The target is the antibiotic biosynthesis monooxygenase domain protein from Syntrophotalea.

Target sequence: MALTVVAKFVAKAGKEEELKKEFLERIEPTRAEPGCISYELHQDIDNPAIMVFLENWKSKEDLEKHLAMPYLQSLLGLVGDMCAEPPEIRMATKIA

Starting nanobody, numbered sequentially along its chain: EVQLVESGGGLVQAGGSLRLSCVASGILLIYGQMAWYRQPPGNERDWVATIWLSGMFSADSVKGRFTVSRDNAKNTLYLQMNSLEPEDTATYYCWDQNSDIWGQGTLVTVSS

All structures and effects of edits described here are computed predictions, not measurements.

What happens when S54D/G55L is made in CDR2 of the starting nanobody, the first baseline?

Prediction: The variant is expected to be a weaker binder and is dropped. In the baseline, binder S54 only grazes target E64 and L67, and binder G55 grazes target L67 and L76. The variant cannot be placed reliably on the target. An acid near target E64 or crowding by the leucine could be responsible, but this trial cannot separate them.

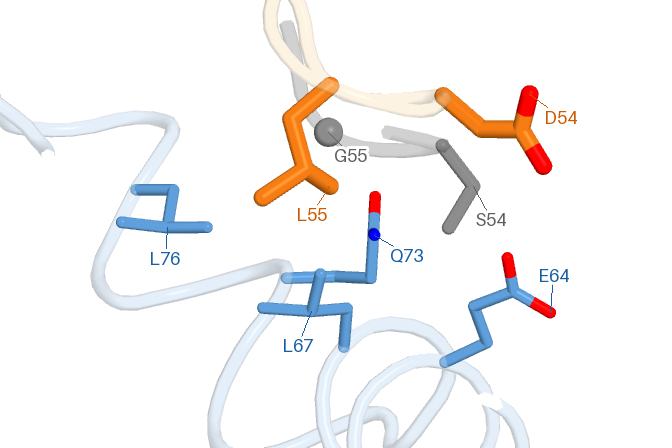
S54D/G55L is shown with old side chains in gray, new ones in orange, and target E64, L67, Q73 and L76 in blue. The close-ups each come from a single predicted structure, whose polar contacts are dashed; a bond that most other predictions lack is treated as absent in the text.

What does G55A do on its own?

Prediction: This design is expected to be a stronger binder and becomes the baseline. Where glycine hardly reached the target, alanine rests against L67 on a target helix. Its methyl group probably fills a small hydrophobic gap, and may also steady the loop.

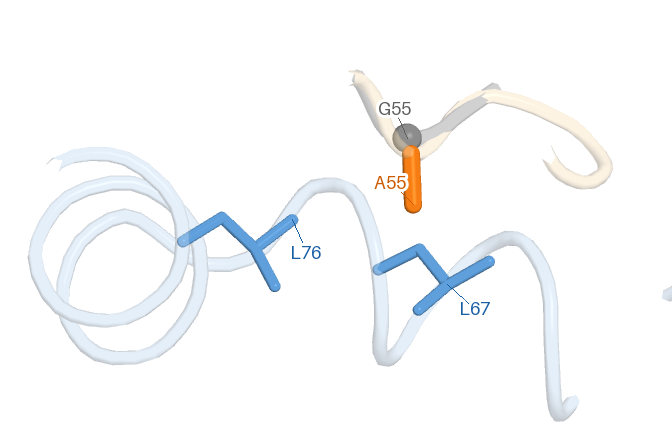
G55A is shown beside target L67 and L76.

How does Q33W/T50I/L53K/M56F, spanning CDR1 and CDR2, fare?

Prediction: A much weaker binder is expected, so the baseline stays. Binder Q33 had hydrogen-bonded to the backbone of target P87 and I89, and binder L53 had nestled against target L63, E64, L67 and M91, while binder T50 and M56 were marginal. No trustworthy complex emerges. Losing the backbone bonds or putting a charge on a largely greasy patch are both plausible causes.

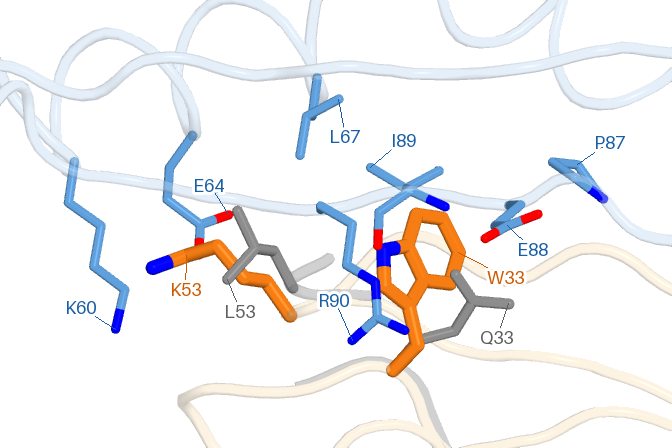
L53K and Q33W are laid onto the baseline's pose, near target K60, E64, L67, P87 and I89.

What comes of Y31F/Q33F/L53I/A55D?

Prediction: This too is expected to be a much weaker binder and is discarded. Its binding geometry is uncertain, so only the old contacts offer clues. Phenylalanine cannot make the side-chain hydrogen bonds of binder Q33, aspartate puts a charge where binder A55 met target L67, and isoleucine reshapes a well-packed position. Binder Y31 made only slight contact. No edit can be blamed individually.

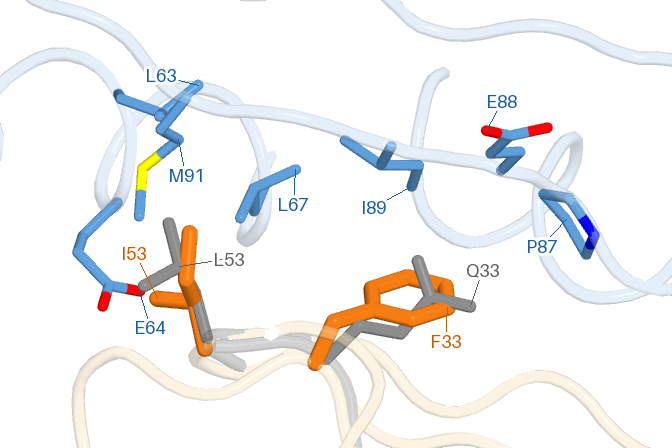
L53I and Q33F are overlaid on the baseline's pose, with target L63, L67, P87, I89 and M91.

Does I30Y/F57L make a difference?

Prediction: The variant is expected to be about as strong a binder as the baseline, which is retained. Binder I30 only brushed target K60, and tyrosine finds no lasting partner. At binder position 57, leucine keeps the contacts with target L76, V79 and P87 but loses I89, suggesting that a smaller hydrophobic residue can cover most of this patch.

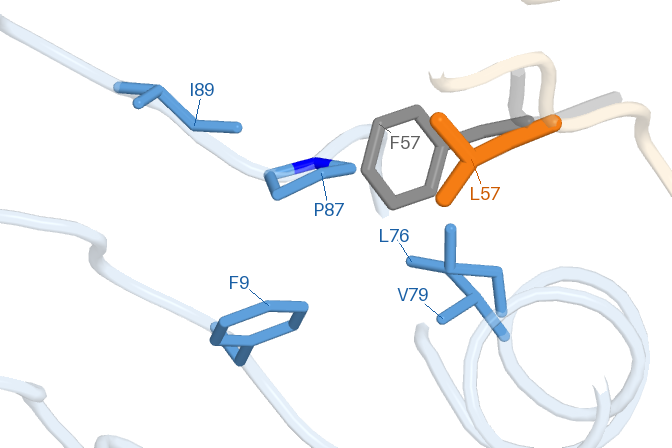
F57L is shown among target F9, L76, V79, P87 and I89.

What is the effect of Y31E in CDR1?

Prediction: The result is expected to be a stronger binder, and the edit is carried forward. Tyrosine had only glancing contact with target K60 and M91, whereas glutamate forms a salt bridge with that lysine. The gain probably comes from exchanging an underused ring for a complementary charge.

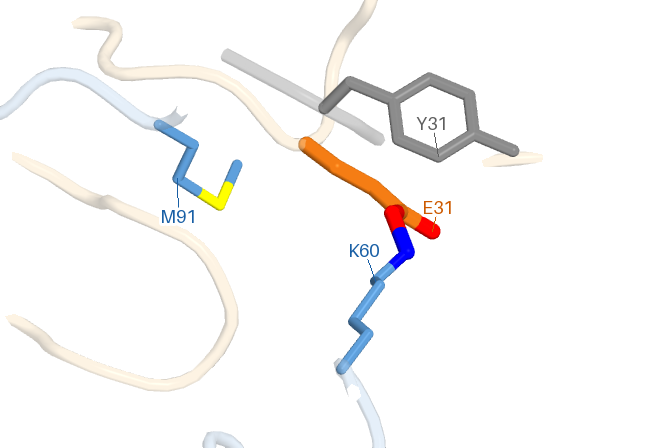
Y31E is shown with target K60 and M91.

How does the design respond to L53Y?

Prediction: It is expected to be a weaker binder, so leucine stays. Tyrosine keeps target E64, L67 and M91 and reaches K60, but gives up L63. Nearby, binder S54 loses a hydrogen bond to target E64, and binder A55 comes away from target L67. The larger ring seems to push its own loop out of place.

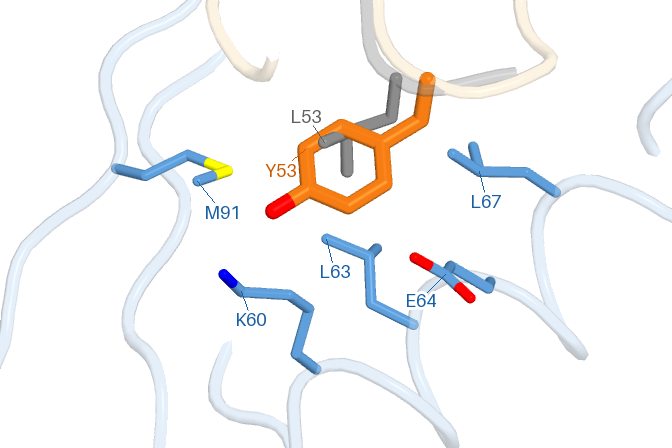
L53Y is shown against target K60, L63, E64, L67 and M91.

What follows from Q33E/W52F/S58Y/S99H, which touches all three CDRs?

Prediction: A stronger binder is expected, and all four edits enter the baseline. Binder F52 holds target L63, L67, I89 and M91, as tryptophan did, though it no longer reaches V5. Binder E33 keeps the hydrogen bond to the backbone of target I89 but not P87. Binder position 58 still just skims target G80, position 99 has no stable contact, and binder S54 loses its bond to target E64. These contacts do not explain the gain, and no single edit can be credited.

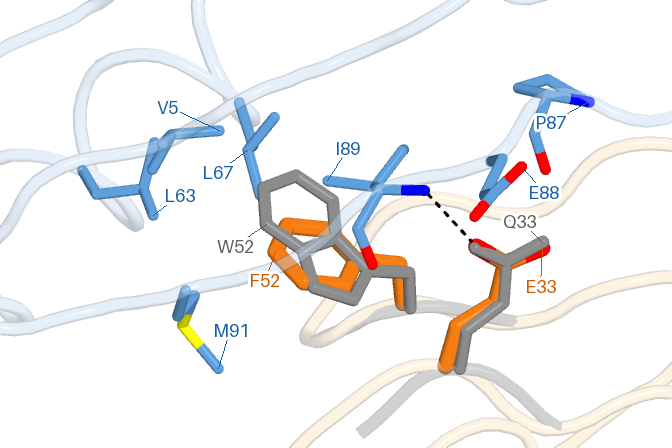
W52F and Q33E are shown with target V5, L63, L67, P87, I89 and M91.

What if CDR2 receives F52G/L53M/S54N/F57L?

Prediction: The variant is expected to be a much weaker binder and is set aside. It has no dependable placement on the target. Glycine removes the ring that lay against target L63, L67, I89 and M91, making it the likeliest cause, although binder L53 and F57, both well packed, change at the same time.

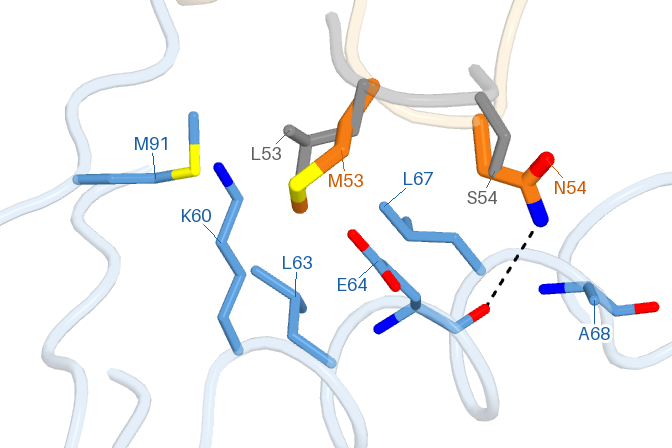
L53M and S54N are shown near target K60, L63, E64, L67 and M91.

Where does F52D/Y58M lead?

Prediction: Again a much weaker binder is expected, and the baseline holds. The complex cannot be modelled with confidence. Binder Y58 was peripheral, so suspicion falls on aspartate at position 52: burying a carboxylate among the target's leucine, isoleucine and methionine side chains would strip it of water with little in return.

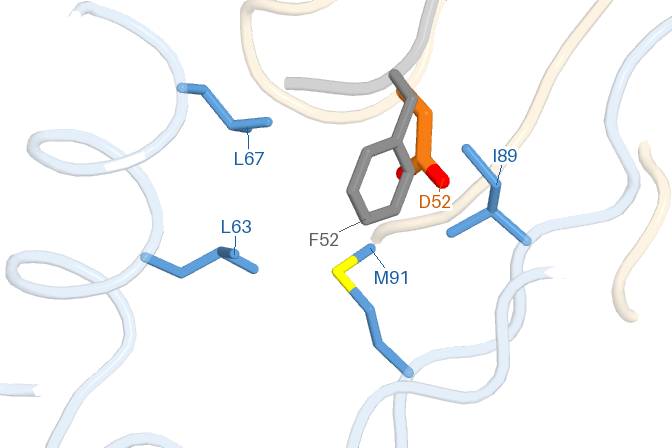
F52D is shown facing target L63, L67, I89 and M91.

And what about F52L alone?

Prediction: This is expected to be a weaker binder, so phenylalanine remains. Leucine still meets I89 and M91 on the target's strand but loses L63 and L67 on its helix. Hydrophobicity alone appears insufficient here, as the side chain must be broad enough to span both, which phenylalanine and tryptophan are.

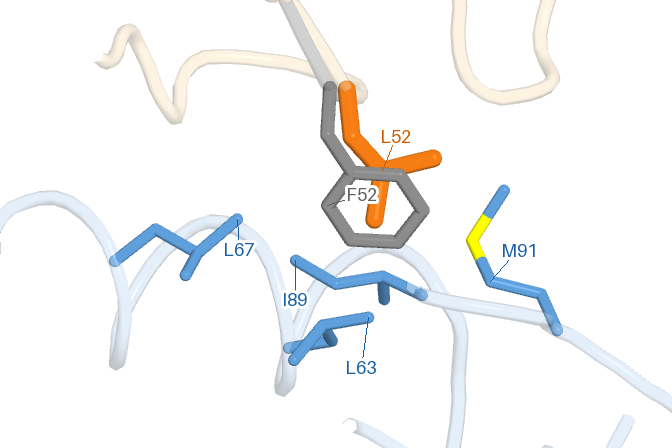
F52L is shown with target L63, L67, I89 and M91.

What does the charge reversal E33K bring?

Prediction: The variant is expected to be a weaker binder and is not kept. Lysine hydrogen-bonds to the backbone of target P87 instead of I89, and binder D60 loses contact with target D81. Glutamine and glutamate can both accept a hydrogen bond, while the lysine side chain can only donate, which may be why it lets go of the strand.

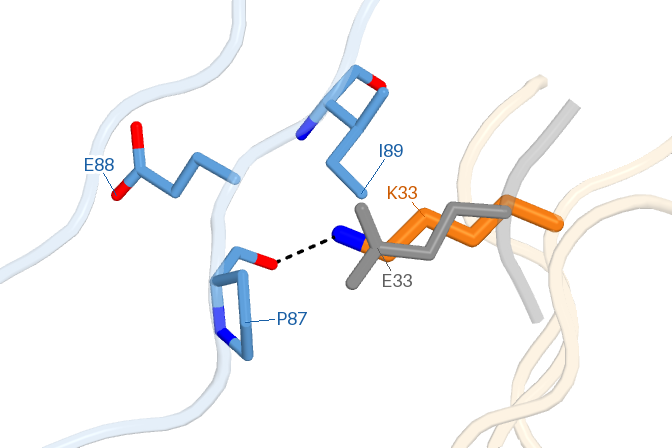
E33K is shown alongside target P87, E88 and I89.

How does L53F compare with the baseline?

Prediction: It is expected to be a weaker binder, and leucine is retained. The ring adds target K60 and E64 to the existing L63, L67 and M91. Elsewhere, binder S54 gains a hydrogen bond to target Q73 and binder K63 a salt bridge to target D81, but binder A55 shifts from target L67 to L76, and binder D60 leaves target G80 and D81. As with tyrosine, extra bulk seems to disturb the overall fit, despite the new contacts.

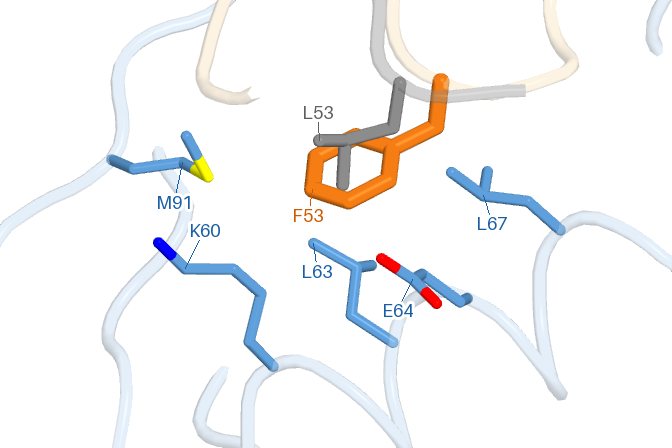
L53F is shown beside target K60, L63, E64, L67 and M91.

What is the outcome of L28K/Q97L?

Prediction: The pair is expected to give a stronger binder and joins the baseline. In CDR3, binder Q97 had hydrogen-bonded to the backbone of target I89 and leaned on R90. Leucine gives up that bond and lies against target E88 and R90, presumably along their nonpolar stems, while binder N98 gains a hydrogen bond to target R90. Binder position 28 has no persistent contact either way, so Q97L is the likelier contributor, though it is not tested alone.

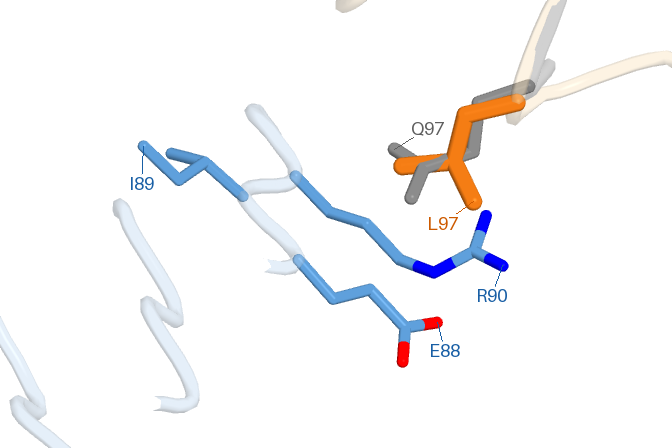
Q97L is shown with target E88, I89 and R90.

What happens next door with N98H?

Prediction: A weaker binder is expected, so asparagine stays. Histidine loses the hydrogen bond to target R90 and makes only faint contact with R90 and M91. A new salt bridge between binder D60 and target K12 apparently does not make up for it.

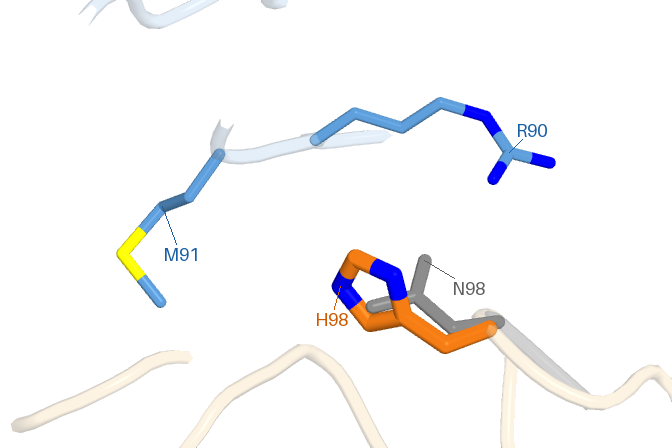
N98H is shown near target R90 and M91.

How does A55M play out?

Prediction: The design is expected to be a much weaker binder, and alanine is kept. Methionine retains target L67 and adds L76, so the contacts alone do not account for the drop. One reading is that the space beside the target's helices admits a methyl group but takes a long side chain only with strain.

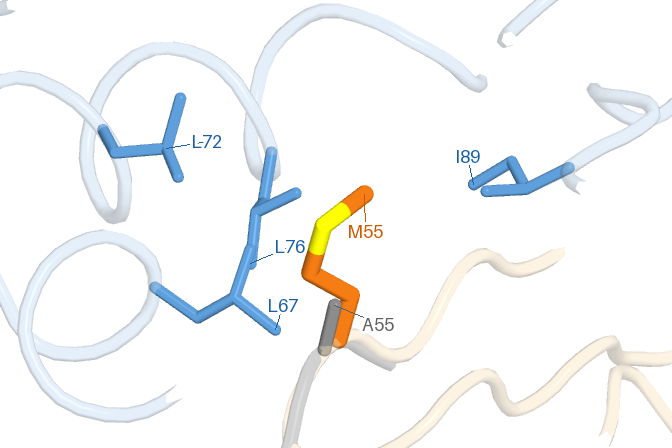
A55M is shown among target L67, L72, L76 and I89.

Does swapping isomers with L97I matter?

Prediction: The variant is expected to be a weaker binder and is dropped. Isoleucine loses target E88 and scarcely reaches R90, and binder N98 trades its bond to target R90 for one to the backbone of I89. Binder E33 gains contact with target E88 and I89, without rescuing the design. Branching next to the backbone may keep isoleucine from lying along the strand as leucine does.

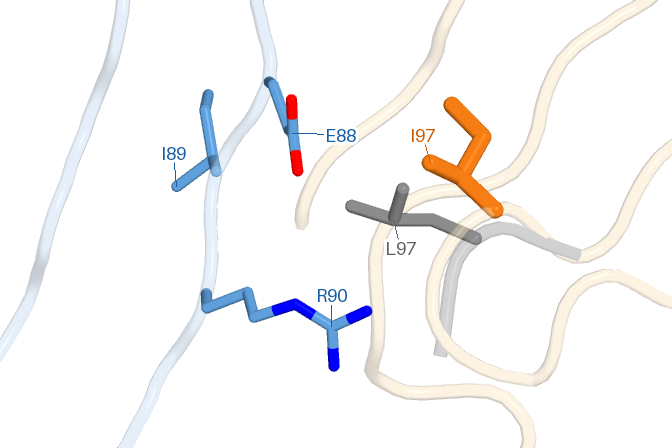
L97I is shown beside target E88, I89 and R90.

What does an acid do in CDR2, with L53E?

Prediction: This variant is expected to be a weaker binder, leaving the baseline unchanged. Glutamate forms a salt bridge with target K60 and still touches M91, but loses L63 and L67 and sits near the like charge of E64. Binder S54 gains a hydrogen bond to target E64, while binder N98 loses its bond to target R90. The salt bridge probably cannot repay the lost packing and the repulsion.

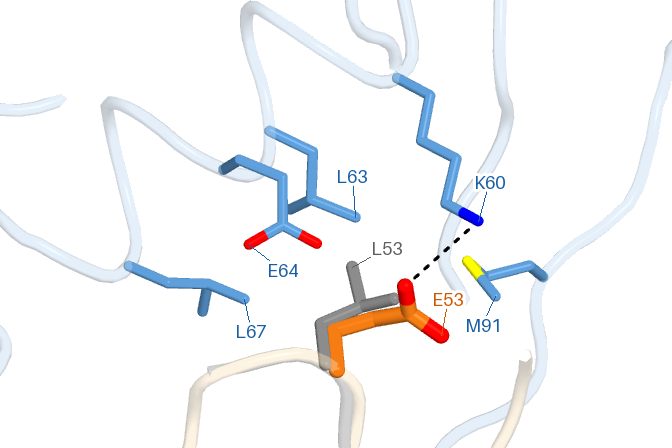
L53E is shown with target K60, L63, E64, L67 and M91.

What results from I30G/E33Q/S54L/N98D?

Prediction: The combination is expected to be a weaker binder and is not adopted. Binder Q33 bonds to the backbone of target P87 and I89, binder L54 rests on target E64, and binder D98 forms a salt bridge with target R90. These contacts look favorable and leave the loss unexplained. Binder E31 does come close to the like charge of target E64, and glycine at position 30 may loosen CDR1, but neither effect is isolated.

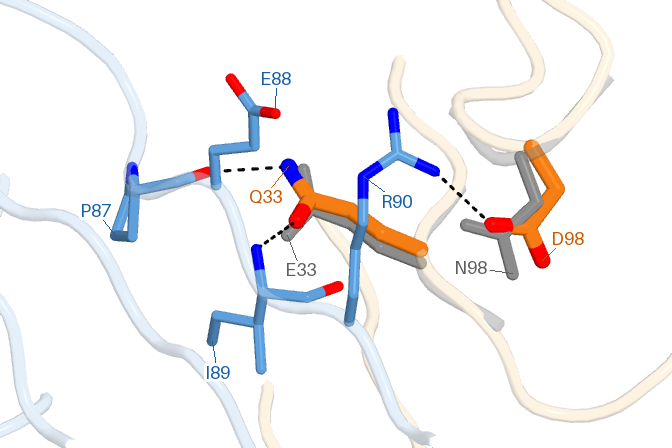
E33Q and N98D are shown along target P87, E88, I89 and R90.

The best design overall carries L28K/Y31E/Q33E/W52F/G55A/S58Y/Q97L/S99H. It is expected to be a much stronger binder than the starting nanobody, and its interface is modelled with confidence.

Final sequence: EVQLVESGGGLVQAGGSLRLSCVASGIKLIEGEMAWYRQPPGNERDWVATIFLSAMFYADSVKGRFTVSRDNAKNTLYLQMNSLEPEDTATYYCWDLNHDIWGQGTLVTVSS

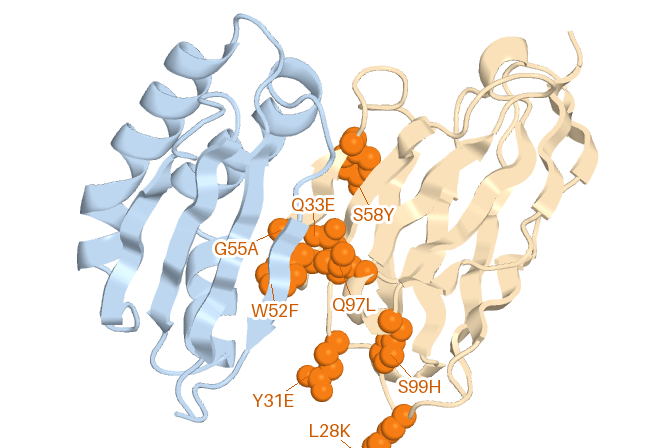
The whole final complex is shown with the target in pale blue, the binder in pale orange and the side chains that differ from the start as orange spheres.

Against this target, the predictions favor a closely fitted hydrophobic core in the binder's CDR2. Position 52 does best with an aromatic ring that bridges target L63 and L67 to I89 and M91. Binder position 53 prefers leucine to tyrosine, phenylalanine or glutamate, and position 55 prefers alanine to glycine or methionine. Binder F57 covers target L76, V79, P87 and I89, though leucine appears tolerable in its place.

Around that core, the favored binder has glutamate at 31 to pair with target K60, and a hydrogen-bond acceptor at 33 for the backbone of target I89. In CDR3, it has leucine at 97 against target E88 and R90, and asparagine at 98 bonded to that arginine. The binder's framework also takes part, with W47 on target P86, D60 on target G80 and D81, and K63 bonded to the backbone of target G77, although no trial varies these positions.

The predictions argue against shrinking the binder's ring at 52, putting charge into its hydrophobic core, adding bulk at 53 or 55, and using lysine at 33, isoleucine at 97 or histidine at 98. Several variants gain contacts yet are expected to be weaker binders, so a new contact should be weighed against what it displaces.